# Interface edits in a minibinder against a GINS family protein

The target was a DNA replication complex GINS family protein from Thermoprotei.

Target sequence: MSYSEILKVFEAELESDKLQVIDFTFYTKSREYLSKLLKKASEASSDVEKSLYLKEAKLVSTLLEKIFLLRMSKMLDMLFRGEVEKAEKNLAKEEVEFMKYLSNFLERLRTVESSKTVKPPGKLMGLLVRFKKPYSRLILENGSVMGPFHTGDIAYLPRKNAVELSKNDIVDIIA

Starting binder sequence: SSREVRRLFRELRELIEELREQAREKTFSRELVDEVLAVVDELHELVKDGELGDLSEYFLEYQEVVRAYREWDAAKKAA

Predicted complex (target, then binder):
Amino acid sequence: MSYSEILKVFEAELESDKLQVIDFTFYTKSREYLSKLLKKASEASSDVEKSLYLKEAKLVSTLLEKIFLLRMSKMLDMLFRGEVEKAEKNLAKEEVEFMKYLSNFLERLRTVESSKTVKPPGKLMGLLVRFKKPYSRLILENGSVMGPFHTGDIAYLPRKNAVELSKNDIVDIIA
Amino acid sequence: SSREVRRLFRELRELIEELREQAREKTFSRELVDEVLAVVDELHELVKDGELGDLSEYFLEYQEVVRAYREWDAAKKAA
């Protein structure tokens, strides 16, 4: 990793509206380079050489921040368009981790939990519903029991149950 | 401002040329080096939160500062 290589990544990201492909280890290698600059500064024999290494380190730190922010803007745009899978091939390790964290947070915002009764299945698709009528206990496919429910109650139900209850006019599907 | 950033880039380029001229003429001034470093610091502070094109230009010019200084220093040591 070198200053010129990091600058080329920045220029490529700046010159395109599209998320560029970068090495999976890009930020790790760039931070190693930054550490080497700080070591060279500490070992410098003159105050000018020390100053040049410290200024380069500050500059590289700024450059890495801007690279990440440029890429983040494009990653968020792709997320809004439902193109997360397309983005994953182009991401560095830290960016993959960030996108997972962000995606999990957005999923929680789409879920309304009024109580700690039954959590929806992990990665299975469920639907958020509002009960239009009182309903007694609902028995799920795994044998778990939810309810009883009152008119106006909001619950996150497995897709199959939500669709069946909606067809029978017992709930409205709200998300 | 954008006008001040343009002025500082012009000033920096002139100082880089002065470093190279001192290396050629063997007339070395520490005050010139200090002035270069001061302009670099001022420019960095203006462009780090400014337009990304200005930041890109700054990164390129800093490479020229380092090259010019090292040529200047090598010439001074050889003199």

All structures and outcomes below were computed; none was measured.

## Binder helix 2 and the start of helix 3

The L37K edit replaced a leucine on binder helix 2 that lay against target K55. In short, predicted binding was much worse, and the starting binder remained the parent sequence. The variant could not be placed reliably on the target, so its contacts were unknown. Lysine probably sacrificed hydrophobic packing while bringing a like charge close to target K55.

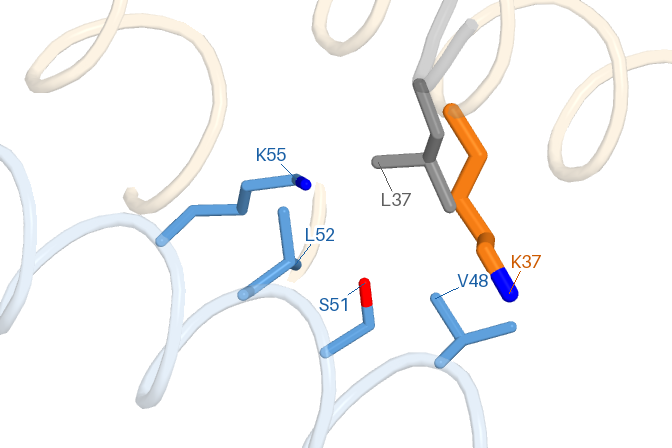
Binder L37K, with the old side chain in gray, the new one in orange and target V48, S51, L52 and K55 in blue. These views use one predicted model apiece and draw its polar contacts as dashes; the discussion ignores those that don't recur across predictions.

The L52D edit put an acid on binder helix 3, where leucine had touched target L14, K66 and L70. Predicted affinity was essentially unchanged, and the edit was not kept. Aspartate met target F10 and L14, while binder S56 gained a hydrogen bond to target E11 and binder Q63 lost its bond to target S4. These changes may have offset each other.

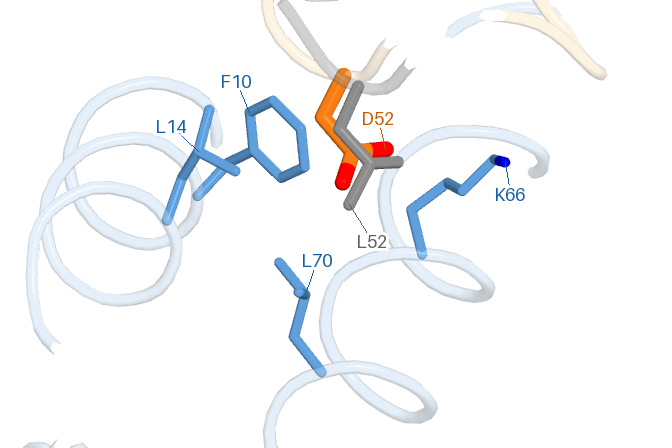
Binder L52D with target F10, L14, K66 and L70.

L52Y exchanged the same leucine, beside target L14, K66 and L70, for an aromatic residue. If tested, this variant would be expected to match the parent sequence, which was retained. Tyrosine preserved those contacts and also reached target F10, suggesting that extra bulk fitted here but added little.

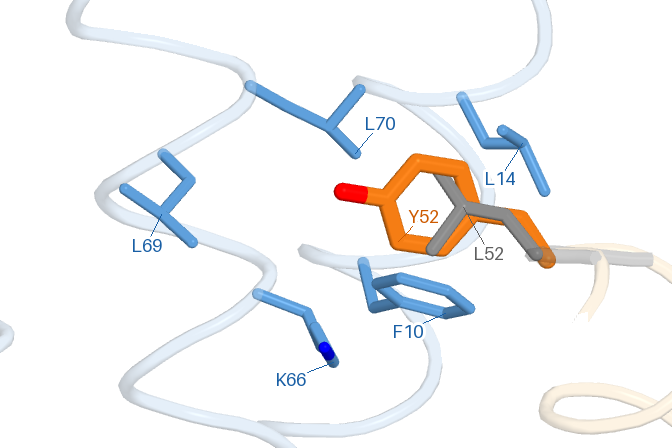
Binder L52Y beside target F10, L14, K66, L69 and L70.

G53E added a side chain where the binder's glycine had only grazed target L14. So edited, the binder was predicted to bind about as strongly, and glycine stayed. Glutamate found no lasting partner on the target, which probably explains the lack of effect.

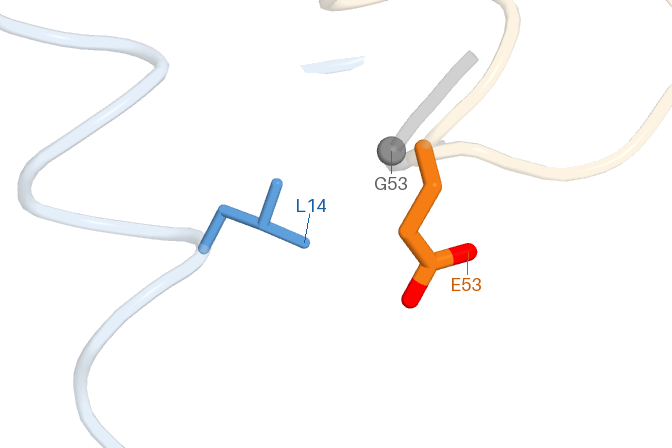
Binder G53E with target L14.

## The face of binder helix 2

L37E placed a negative charge where the binder's leucine had rested on target K55. This variant was dropped, as its predicted binding was far weaker. Glutamate hydrogen-bonded to target S51 and binder V40 met target K55, but the salt bridge from binder R30 to target D47 was lost, as was the bond from binder Q63 to target S4. Since both charges fared badly at position 37, the likely requirement was a nonpolar surface against the hydrocarbon stem of the target's lysine.

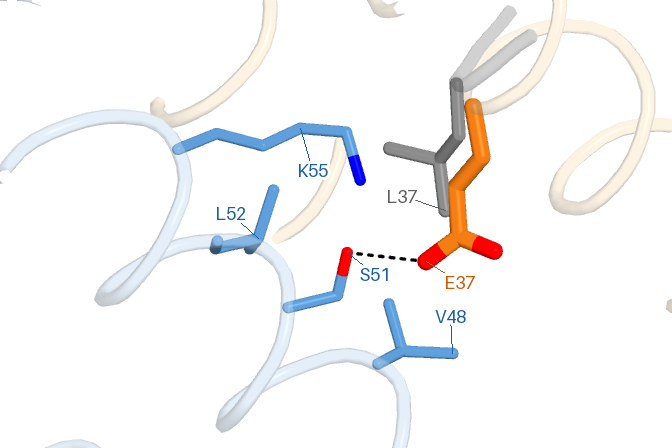
Binder L37E with target V48, S51, L52 and K55.

H44Y enlarged a binder ring that lay against target K58 and L59. In brief, predicted binding improved, and this variant became the parent sequence. Tyrosine kept that packing and added a hydrogen bond to target T62, although binder L52 lost contact with target K66, and binder L55 with target T62. Either the larger, more hydrophobic ring or the new bond could have supplied the gain; this variant alone did not separate them.

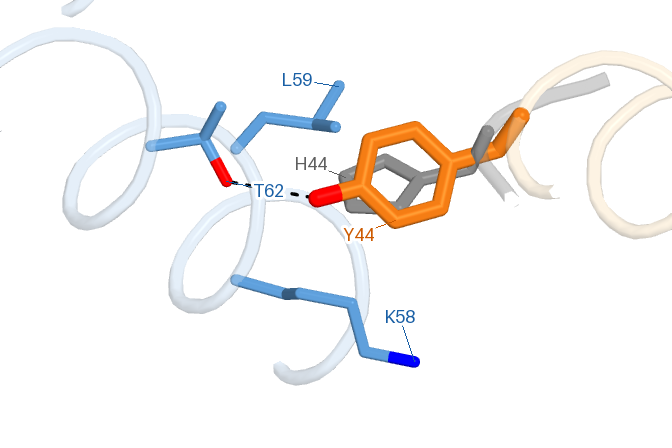
Binder H44Y with target K58, L59 and T62.

Y44I substituted a branched aliphatic side chain for the binder tyrosine that covered target K58 and L59 and bonded to T62. Computed affinity fell sharply, and tyrosine was retained. No dependable bound arrangement emerged, so contacts could not explain the loss. Hydrophobicity alone was apparently insufficient, perhaps because isoleucine lacks the reach and flat face of a ring.

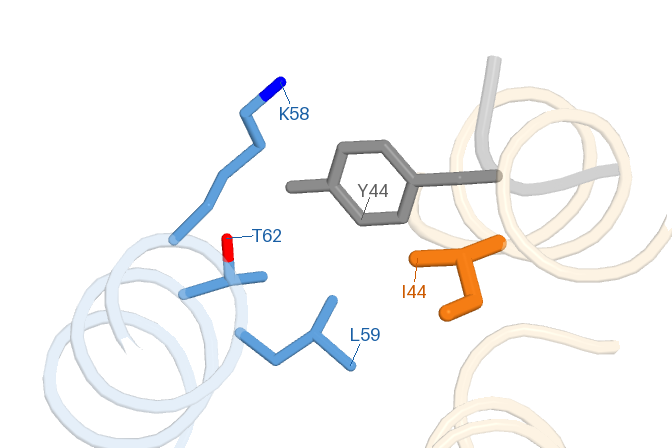
Binder Y44I, overlaid on the parent sequence's pose, with target K58, L59 and T62.

Y44S kept a hydroxyl but removed the binder ring next to target K58, L59 and T62. In a test, this variant would be expected to fall far behind the parent sequence, and it was discarded. Serine, probably too short to span the gap, made no persistent target contact, and binder F59 lost touch with target F10. New hydrogen bonds from binder S56 to target E11 and from binder R70 to target Y53 evidently did not compensate.

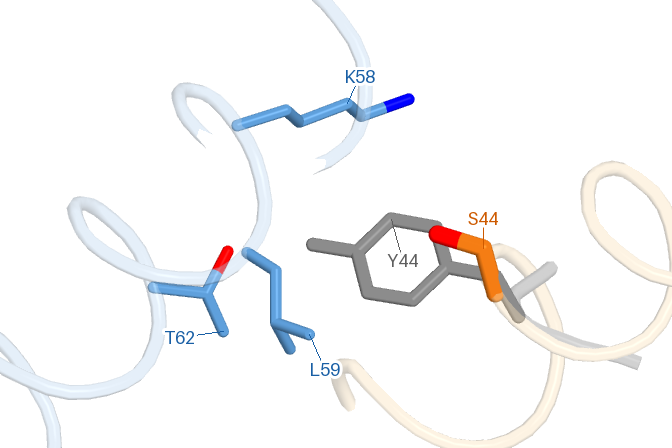
Binder Y44S beside target K58, L59 and T62.

## Binder helix 3 and the target's hydrophobic surface

F59A removed a binder ring that touched target L7, F10, L59, T62 and L63, at a position with a backbone hydrogen bond to target Y3. With this edit, the binder was predicted to bind more strongly, and the variant became the parent sequence, now carrying H44Y and F59A.

Alanine preserved the bond to target Y3 and the contact with target L7. Nearby, binder L55 settled against target F10 and T62, and binder L52 regained target K66. The phenylalanine may have acted as a wedge, so that removing it let neighboring leucines sit more closely. An extensively contacting side chain was thus not necessarily the best fit.

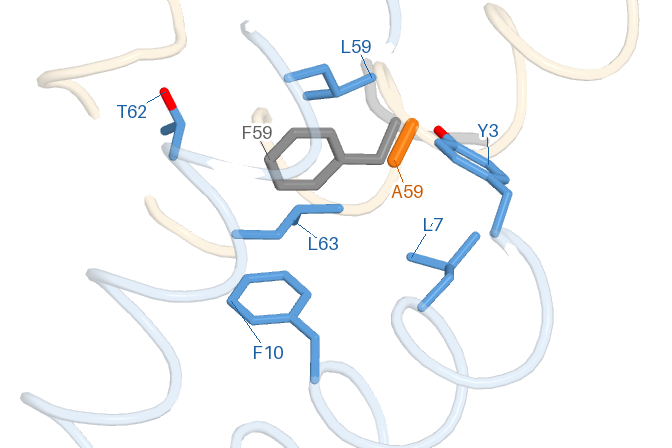
Binder F59A with target Y3, L7, F10, L59, T62 and L63.

## The edges near target V48 and K66

V33T introduced a hydroxyl where the binder's valine had leaned on target V48. The variant brought neither predicted gain nor loss and was set aside. Threonine only brushed target V48, but binder L37 picked up target V48 and L52, and binder Y62 also packed against target L52. These neighbors may have made up for the looser contact.

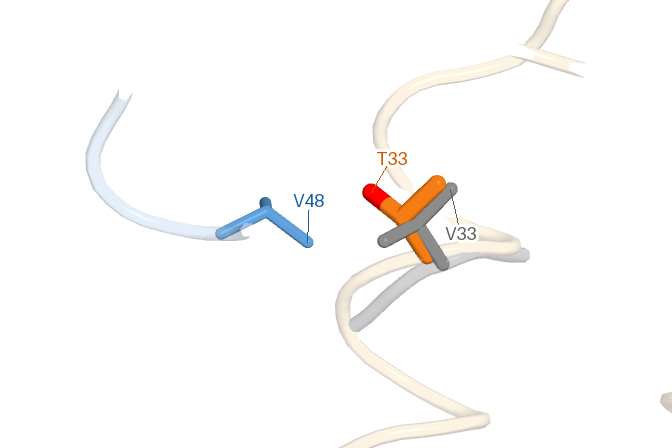
Binder V33T with target V48.

D49G removed a side chain in the binder loop that, in the current parent sequence, scarcely reached target K66. Put briefly, no real change in binding was predicted, and aspartate stayed. Glycine had no stable target contact, but there had probably been little to lose.

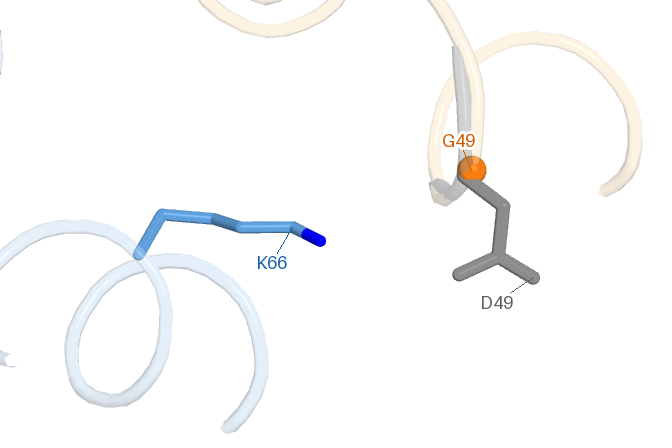
Binder D49G with target K66.

R30L replaced an arginine on binder helix 2 that by now had only a glancing contact with target V48. Modelled affinity remained about the same, and the edit was not adopted. Leucine did not engage the target consistently, suggesting that this position lay too far out for added hydrophobicity to help.

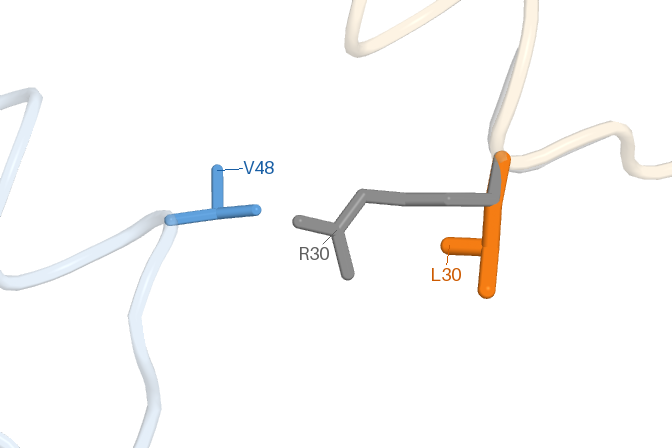
Binder R30L with target V48.

## Polar contacts across the interface

Y62F removed the hydroxyl from a binder tyrosine that hydrogen-bonded to the backbone of target L52 and lay on target K55, E56 and L59. If tested, the variant would be expected to finish level with the parent sequence, which was kept. Phenylalanine maintained the packing and reached target Y3, while binder L37 met target L52. The ring seemed to matter more than the bond, although the added packing could have masked a cost.

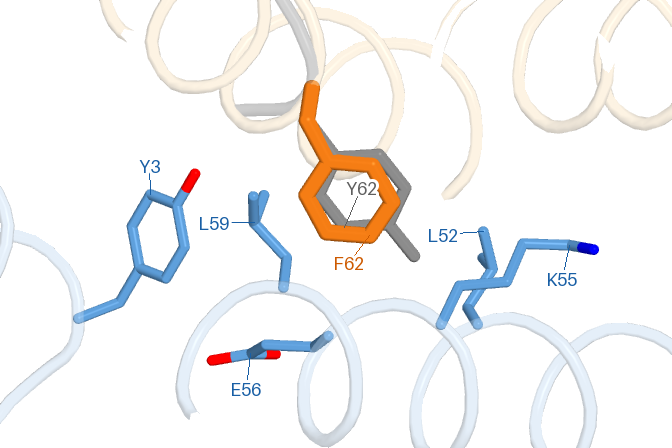
Binder Y62F with target Y3, L52, K55, E56 and L59.

D49E lengthened the binder's loop acid, which had been in marginal contact with target K66. The edited binder was predicted to hold the target about as tightly and was not carried forward. Glutamate did form a salt bridge with target K66. Such a pair may yield little once the costs of shedding water and ordering flexible side chains are paid.

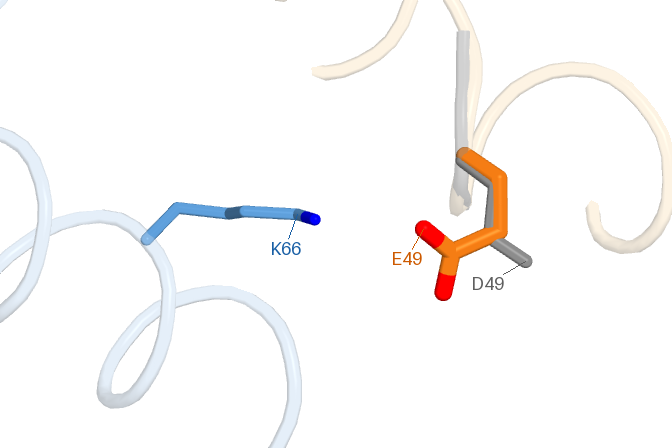
Binder D49E beside target K66.

Y44F deleted the binder hydroxyl that bonded to target T62, leaving the ring that had rested on target K58 and L59. This variant was predicted to be neither better nor worse, so tyrosine remained. Phenylalanine packed against target K58, L59 and T62 without the hydrogen bond. Together with the histidine, isoleucine and serine results, this pointed to a large hydrophobic aromatic ring as the useful feature at position 44.

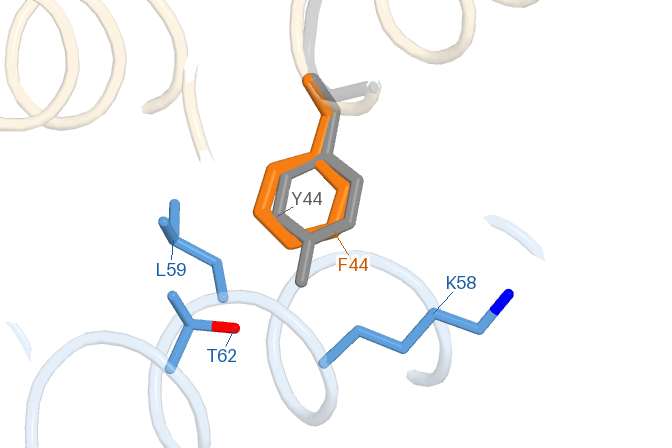
Binder Y44F with target K58, L59 and T62.

Q63L replaced a binder glutamine that touched target Y3 and hydrogen-bonded to target S4. In short, predicted binding hardly moved, and the edit was not kept. Leucine stayed against target Y3 but could not form the bond, which therefore appeared dispensable.

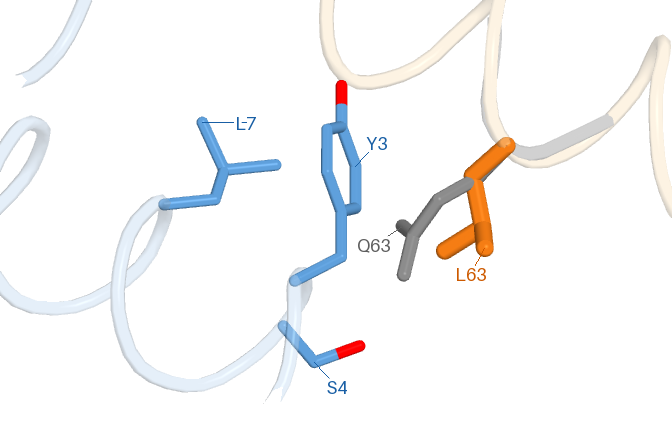
Binder Q63L with target Y3, S4 and L7.

S56N enlarged a small polar binder residue that sat against target F10. Computed affinity was effectively unchanged, and the parent sequence stood. Asparagine touched target L14 as well as F10, but a polar amide probably gained little from these nonpolar neighbors.

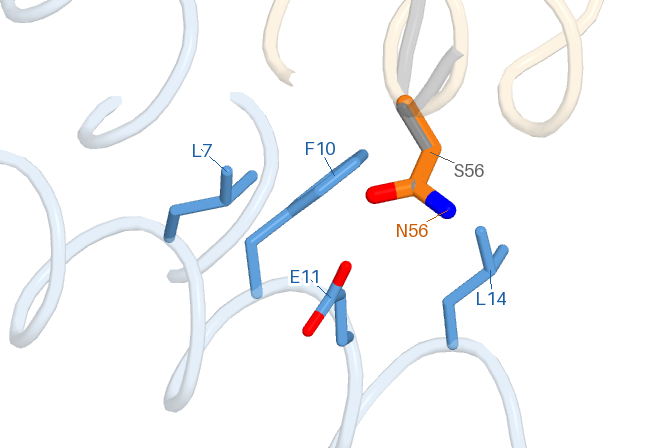
Binder S56N with target L7, F10, E11 and L14.

## The complete interface

The best design carried H44Y and F59A. Its interface was modelled with confidence, and it was predicted to bind far better than the starting binder.

Final binder sequence: SSREVRRLFRELRELIEELREQAREKTFSRELVDEVLAVVDELYELVKDGELGDLSEYALEYQEVVRAYREWDAAKKAA

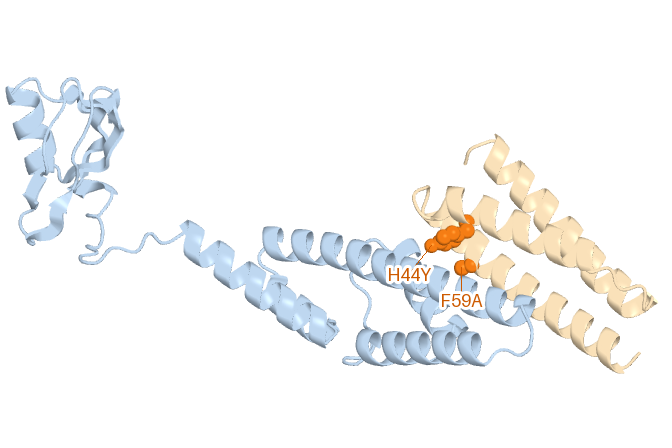
The final complex, with the target in pale blue, the binder in pale orange and the side chains that differ from the start as orange spheres.

The predictions favored well-fitted nonpolar packing against the target's helices. On binder helix 2, this meant leucine at position 37 against target K55, and tyrosine or phenylalanine at 44 over target K58, L59 and T62. On helix 3, alanine was preferred to phenylalanine at 59, with binder L52 and L55 lying around target F10 and K66. Either tyrosine or phenylalanine served at binder position 62. The modelled interface also included a salt bridge from binder D41 to target K55 and packing by binder Y58, L60 and Y69, although these residues, like binder L55, were never edited.

The edits tried at binder positions 30, 33, 49, 52, 53, 56 and 63 made little predicted difference, even when they added a salt bridge or removed a hydrogen bond. The features to avoid, according to the predictions, were a charge at binder position 37, loss of the aromatic ring at 44 and the bulk of phenylalanine at 59.